Q: Which surface of the target does this binder cover? The target is a DUF3572 domain-containing protein from Hyphomicrobiales, possibly a single domain of it, and its partner is a 94-residue minibinder.

Target: MNSSEETAIAILGWLANEPELLGRFLALTGTDPSSLRHAAADPGFLAGVVDFLMGHEPTLLAFCAATGTRPEDVVRAHAVLSGPDNPGDF

Starting binder: GYEEVVREARRVIRRFEPFLDEEEARGLRRLLRALERHYEPLREAERAGAPEPVLRRLRRLILEIALAIHLVAFAGPPERGERFFEIIRRQAAQ

A model of the two together, with the target as the first chain:
Amino acid sequence: MNSSEETAIAILGWLANEPELLGRFLALTGTDPSSLRHAAADPGFLAGVVDFLMGHEPTLLAFCAATGTRPEDVVRAHAVLSGPDNPGDF
Amino acid sequence: GYEEVVREARRVIRRFEPFLDEEEARGLRRLLRALERHYEPLREAERAGAPEPVLRRLRRLILEIALAIHLVAFAGPPERGERFFEIIRRQAAQ
Repeated sequence: MNSSEETAIAILGWLANEPELLGRFLALTGTDPSSLRHAAADPGFLAGVVDFLMGHEPTLLAFCAATGTRPEDVVRAHAVLSGPDNPGDF
Repeated sequence: GYEEVVREARRVIRRFEPFLDEEEARGLRRLLRALERHYEPLREAERAGAPEPVLRRLRRLILEIALAIHLVAFAGPPERGERFFEIIRRQAAQ
């Protein structure tokens, strides 16, 4: 099972019911809501979703409490999604 | 139940496919595969009588992935996702 990708997808789903956080995520990443179908195919998009959560500890902890996900699992998902296969924009 | 969530997710993606370019279709198929991969462990855990905390976590994960599918599929025309959202919401309330 690809738990890292699935963790990122779960964060996205959780944000779907958090309209203020979802709006902030989309604004920070420059993603138009109408572009989400294209963005979901982008390997970097899921890494960005995890990065958004990790950038604000109260949000990270809220997600973990709501879903039973450990913070360590989110950190691992970020590392996997942002690793050598996704070295960022450089 | 949760089978209905998965069935409706498949139906939604099938209805959108004629109107999607290849990249959009790939994105939605990625999310659907994640949903389907989580549904099988839930079915197995339910049959085996897994502890309630385990079942609760598996169920929550399925609902979150379904919400991601709903968000991504209906970002432009949100009124078309009302049935799928209702099915997700009903399961979440239980």

A: It covers a largely helical face. Binder helix 3 lies across a nonpolar patch including target Ile9, Leu12, Ala16 and Leu36, while helix 2 reaches target Glu5 and Glu6 on one side and target Arg37 and His38 on the other. All structures and binding effects here are computed predictions, not measurements.

Q: Binder Asp21 hydrogen-bonds to target His38, and Arg30 engages target Glu5, Leu46 and the Ala40 backbone. How does a mutant with tyrosine in place of Asp21 and leucine in place of Arg30 compare with the start, our reference?

A: Its predicted affinity falls far short, and no reliable binding pose emerges. Losing polar links, including the salt bridge to target Glu5, may be responsible.

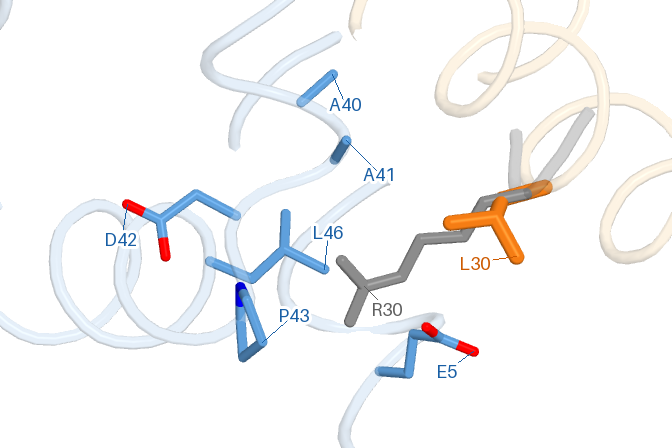
Leucine in place of Arg30, overlaid on the reference pose near target Glu5, Ala40 and Leu46, with the old side chain gray, the new orange and target residues blue. These views use one predicted model apiece and draw its polar contacts as dashes; the text follows the consensus of the predictions, so the two can differ.

Q: Pro41 in helix 2 has no lasting contact, and Leu67 in helix 3 rests on target Gly13. Should I worry about arginine in place of Pro41 with serine in place of Leu67?

A: No, predicted binding improves greatly, and this becomes the reference. Arg41 forms a salt bridge with target Glu6, while Ser67 stays against target Gly13 and hydrogen-bonds to target Asn17. Either new polar pairing could explain the gain.

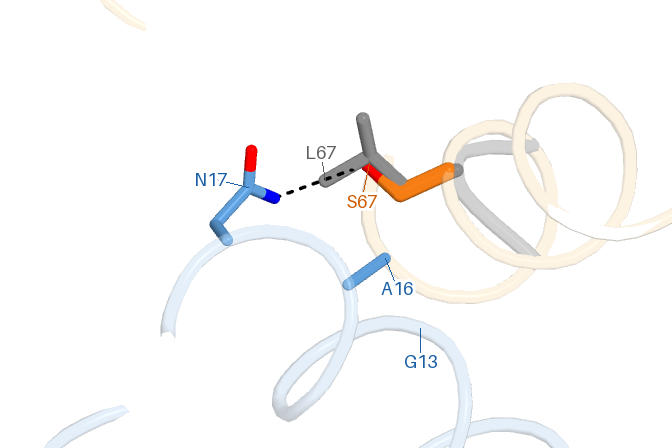
Serine in place of Leu67, beside target Gly13, Ala16 and Asn17.

Q: Gly27 grazes target Ala40 and Ala41, and Phe85 grazes target Asn17. How does binding shift with leucine in place of each?

A: Sharply downward in the prediction, with no dependable pose. Helix 2 may lack room for a side chain at position 27, though the helix 4 mutation could also matter.

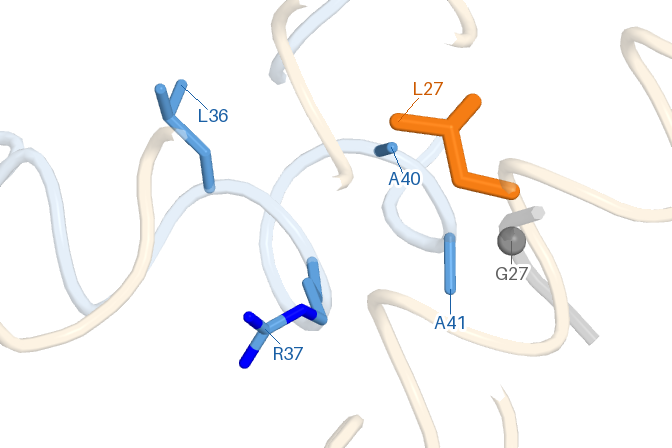
Leucine in place of Gly27, overlaid on the reference pose near target Ala40 and Ala41.

Q: Glu23 lies against target His38 and Ala41, while Arg30 touches target Met1 and pairs with target Glu5. How would you rate methionine in place of Glu23 with glutamate in place of Arg30?

A: Strongly negative for predicted affinity. Met23 keeps only target His38, and Glu30 just brushes target Met1. Replacing a salt bridge with like charges probably hurts.

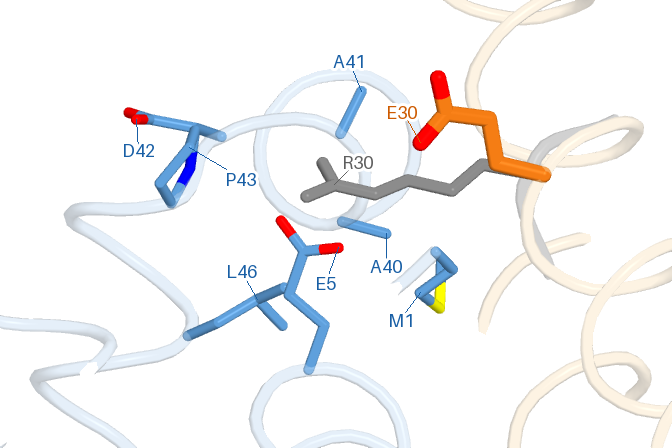
Glutamate in place of Arg30, near target Met1 and Glu5.

Q: In helix 3, Glu64 contacts target Ala10, Trp14 and Thr67, bonding to the Trp14 backbone, and Ile65 meets target Ile9. Is leucine in place of Glu64 with alanine in place of Ile65 neutral?

A: No, it is predicted to help, and both mutations join the reference. Leu64 keeps those neighbors without the hydrogen bond, and Ala65 hardly reaches target Ile9. Leucine plausibly suits this mostly nonpolar spot better than a charge does.

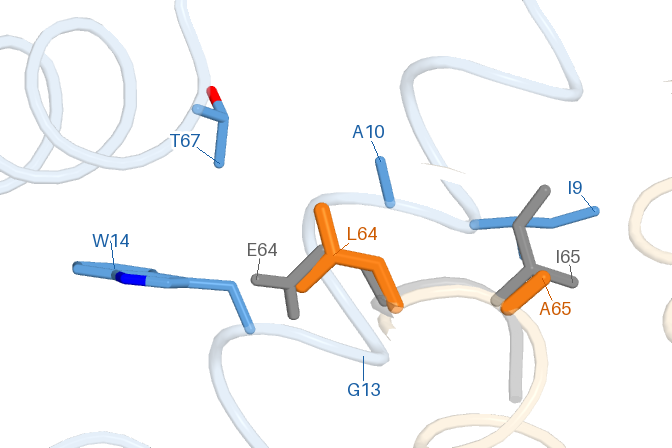
Leucine in place of Glu64 and alanine in place of Ile65, near target Ile9, Ala10, Trp14 and Thr67.

Q: Phe16 in helix 1 skims target Arg37, while Glu24 touches that residue and hydrogen-bonds to target His38. How does tyrosine in place of both Phe16 and Glu24 compare?

A: It is predicted to trail the reference. Tyr16 has no stable contact, and Tyr24 retains only target Arg37. The lost hydrogen bond may contribute.

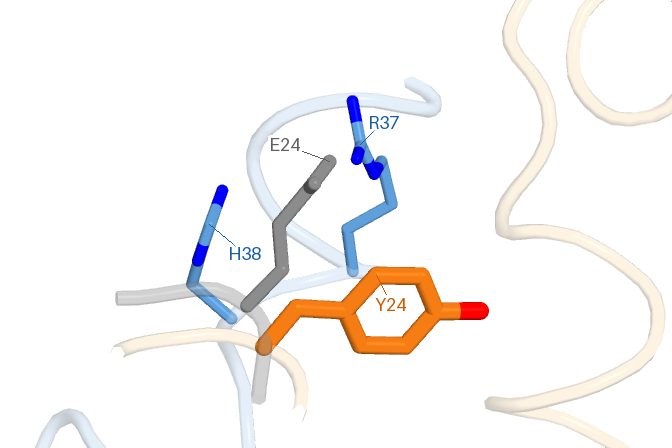
Tyrosine in place of Glu24, beside target Arg37 and His38.

Q: The binder's own His38 leans on target Glu6. Should I fear arginine in place of His38, along with tyrosine in place of Phe16 near target Arg37?

A: Yes, binding is predicted to worsen greatly. Arg38 gains a salt bridge to target Glu6, but Tyr16 has no steady partner and Ser67 loses its bond to target Asn17. The added charge pair apparently cannot offset disturbances elsewhere.

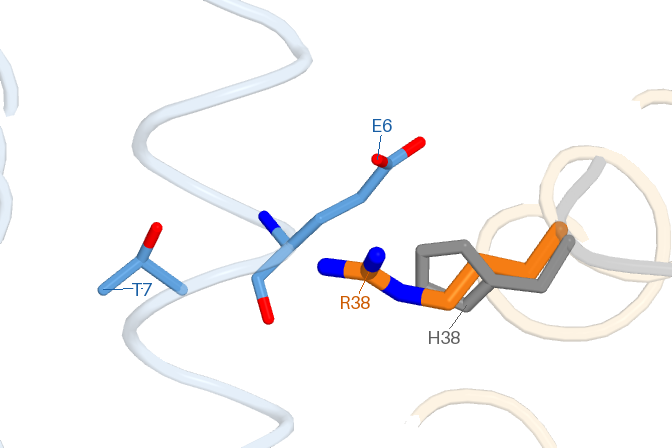
Arginine in place of binder His38, near target Glu6 and Thr7.

Q: Leu31 sits against target Ile9, and Val72 against target Arg37 and Ala40. Does binding shift with phenylalanine in place of Leu31 and glutamine in place of Val72?

A: Modelled binding drops steeply, leaving the pose uncertain. The ring may crowd its site, or glutamine may bury an unpaired polar group.

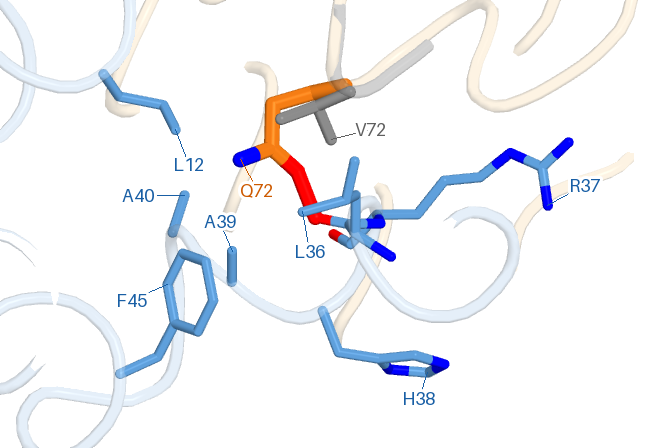
Glutamine in place of Val72, near target Leu36, Arg37 and Ala40.

Q: Arg60 hydrogen-bonds to the backbone of target Ala66 and Thr67, and Ala65 grazes target Ile9. What is your rating for methionine in place of Arg60 with asparagine in place of Ala65?

A: Most likely null for predicted affinity, so the reference stays. Met60 rests on target Thr67 and Asn65 on target Ile9. Those backbone bonds seem dispensable, unless the mutations offset each other.

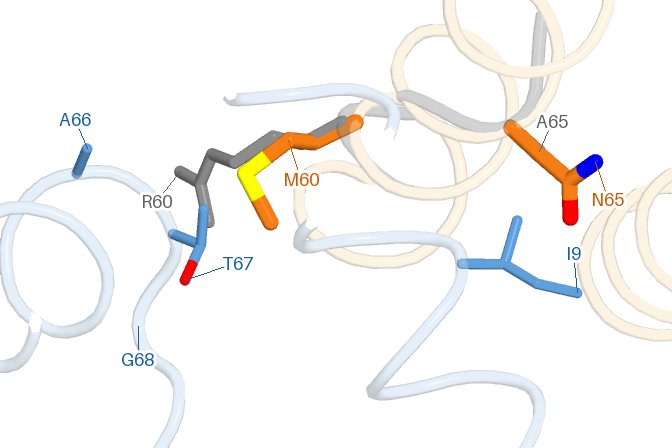
Methionine in place of Arg60 and asparagine in place of Ala65, near target Ile9, Ala66 and Thr67.

Q: Starting from those same contacts, is histidine in place of Arg60 with tyrosine in place of Ala65 neutral?

A: No, it is predicted to be very detrimental. His60 keeps a backbone bond to target Ala66, and Tyr65 meets target Glu6 and Ile9, but Leu64 loses target Thr67. The bulky tyrosine may unseat helix 3 despite adding contacts.

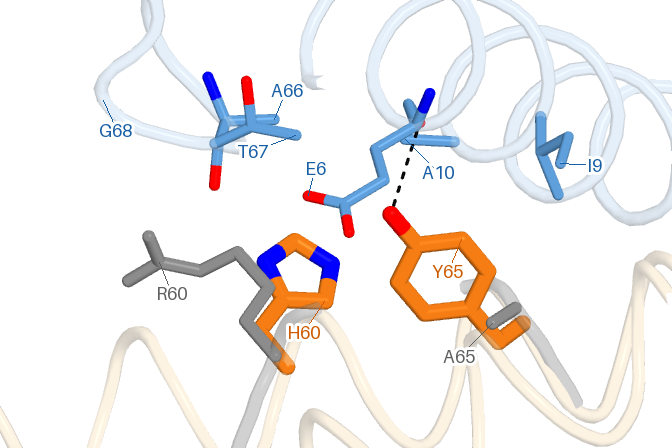
Histidine in place of Arg60 and tyrosine in place of Ala65, near target Glu6, Ile9, Ala66 and Thr67.

Q: Arg60 holds that target backbone, and Leu64 covers target Ala10, Trp14 and Thr67. How does asparagine in place of Arg60 with tyrosine in place of Leu64 compare?

A: Its computed affinity is below the reference. Asn60 scarcely reaches target Ala66, and Tyr64 trades target Ala10 for Gly13. Shorter reach or a poorly fitting ring could explain it.

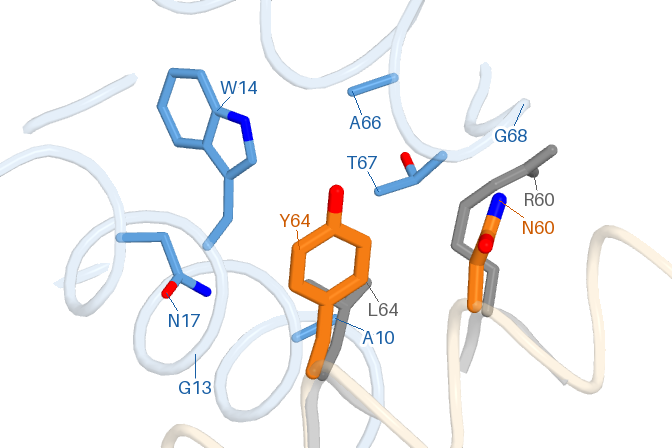
Tyrosine in place of Leu64 and asparagine in place of Arg60, near target Gly13, Trp14, Ala66 and Thr67.

Q: Arg30 bonds to target Glu5 and the Ala40 backbone, and Ala34, a turn along, touches target Ile9. Is methionine in place of Arg30 with glycine in place of Ala34 cause for concern?

A: Yes, weaker binding is expected. Both new residues only brush the target. The salt bridge and a small nonpolar contact disappear, and glycine may loosen the helix.

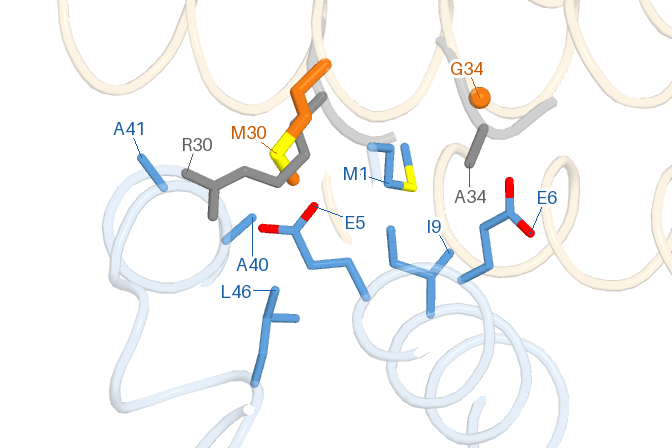
Methionine in place of Arg30 and glycine in place of Ala34, near target Met1, Glu5, Ile9 and Ala40.

Q: Gly27 skims target Ala40 and Ala41, and loop residue Ala75 skims target Pro33 and Ser34. Which way does binding move with tyrosine in place of Gly27 and methionine in place of Ala75?

A: Far downward, by prediction, without a trustworthy pose. Crowding at position 27 would fit both this and the leucine mutant, though neither isolates it.

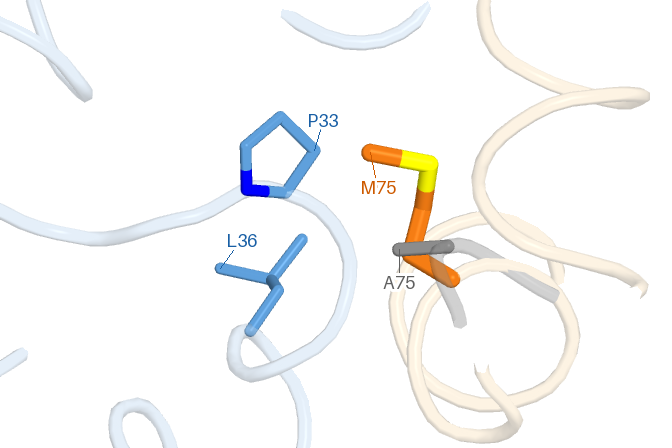
Methionine in place of Ala75, beside target Pro33 and Leu36.

Q: Arg41 pairs with target Glu6, and Ala68 nestles against target Leu12. Is asparagine in place of Arg41 with tyrosine in place of Ala68 positive, negative or null?

A: Heavily negative for modelled binding, and the pose is unresolved. Asparagine cannot form the salt bridge, and tyrosine probably overfills an alanine-sized space.

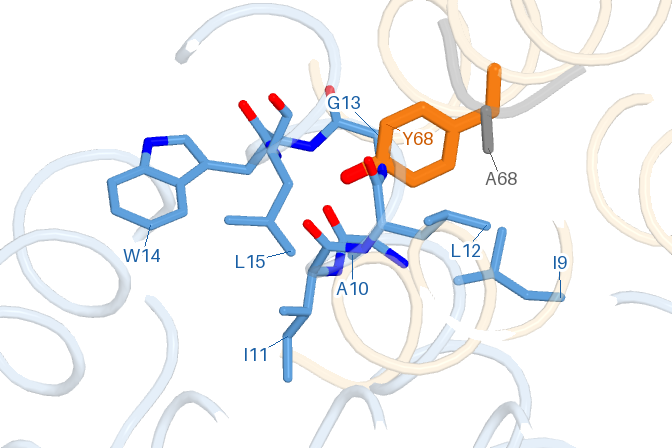
Tyrosine in place of Ala68, overlaid on the reference pose near target Ile9, Leu12 and Gly13.

Q: With Arg41 on target Glu6 and Ala65 just reaching target Ile9, is threonine in place of Arg41 plus tyrosine in place of Ala65 neutral?

A: No, predicted binding suffers badly. Thr41 has no steady partner. Tyr65 reaches target Met1, Glu6 and Ile9, while Ala68 leaves target Leu12. The lost salt bridge and wedging by tyrosine are both plausible causes.

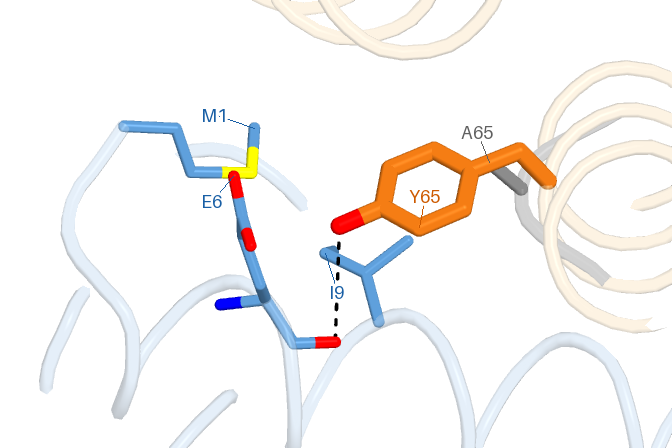
Tyrosine in place of Ala65, near target Met1, Glu6 and Ile9.

Q: Loop residue Leu20 grazes target Arg37, and Arg30 holds target Glu5 and Ala40. How does tyrosine in place of Leu20 with glutamine in place of Arg30 fare?

A: Far below the reference in predicted affinity. Tyr20 settles against target Arg37, but Gln30 makes only glancing contacts and Glu24 loses its bond to target His38. Every mutant lacking Arg30 fares worse, suggesting its charge and reach matter, although it never changes alone.

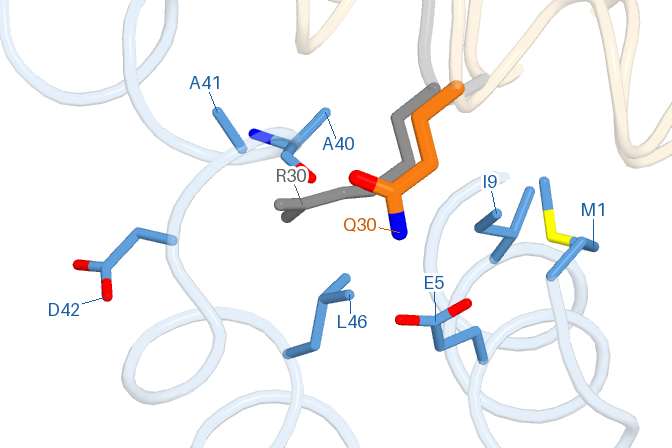
Glutamine in place of Arg30, near target Met1, Glu5, Ala40 and Ala41.

Q: Ala34 touches target Ile9, and Leu71 sits among target Leu12, Ala16, Leu22 and Leu36. Should tyrosine in place of Ala34 with lysine in place of Leu71 worry me?

A: Yes, much weaker binding is predicted, with no convincing pose. Lysine would put a charge in a hydrophobic pocket, and tyrosine may crowd helix 2 away.

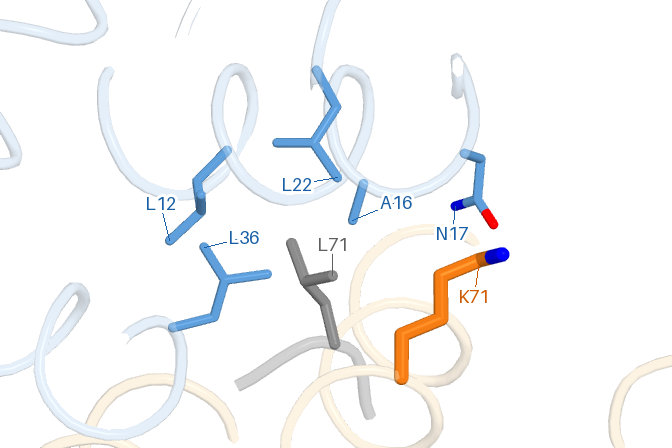
Lysine in place of Leu71, near target Leu12, Ala16, Leu22 and Leu36.

Q: Neither Glu52 in helix 3 nor Pro77 in a loop touches the target steadily. Does binding shift with proline in place of Glu52 and aspartate in place of Pro77?

A: It shifts upward in the prediction, making this the reference. Neither new residue gains a lasting contact, and Asp21 lets go of target His38, so the contacts do not explain the improvement.

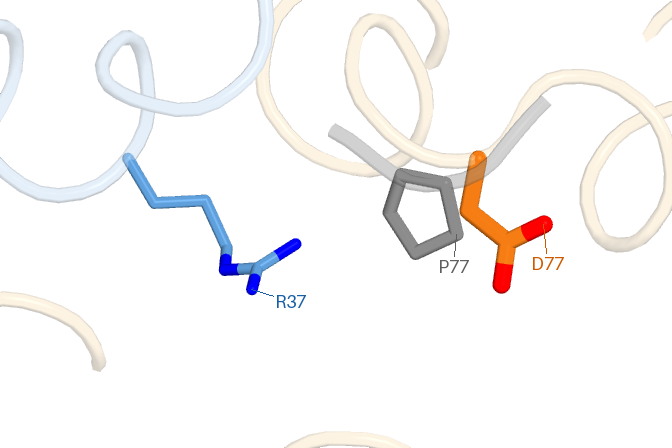
Aspartate in place of Pro77, with target Arg37.

Q: Which design is best overall?

A: That mutant, which is predicted to bind far better than the start and has a confidently modelled interface. It carries Arg41, Pro52, Leu64, Ala65, Ser67 and Asp77.

Its sequence is: GYEEVVREARRVIRRFEPFLDEEEARGLRRLLRALERHYERLREAERAGAPPPVLRRLRRLILLAASAIHLVAFAGDPERGERFFEIIRRQAAQ

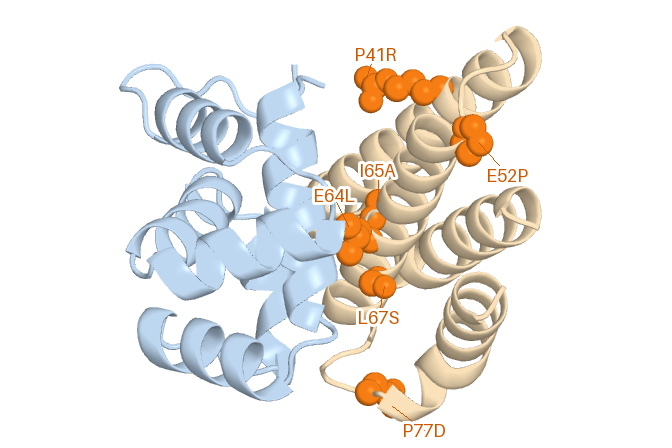
The whole final complex, with the target pale blue, the binder pale orange and side chains that differ from the start as orange spheres.

Q: What does this target want from a binder?

A: The predictions favor a closely fitted nonpolar center. Binder Leu71 fills the pocket around target Leu12, Leu64 covers target Ala10 and Trp14, Val72 meets target Ala40, and Leu31 and Ala34 rest on target Ile9. Around that center they favor matched polar partners: arginines at binder positions 30 and 41 facing target Glu5 and Glu6, Ser67 for target Asn17, and Glu24 for target His38.

They disfavor bulky side chains at binder positions 27, 34, 65 and 68, charged or polar ones at 71 and 72, and an acid facing target Glu5. Because the mutations come in pairs, each single-position preference remains an inference.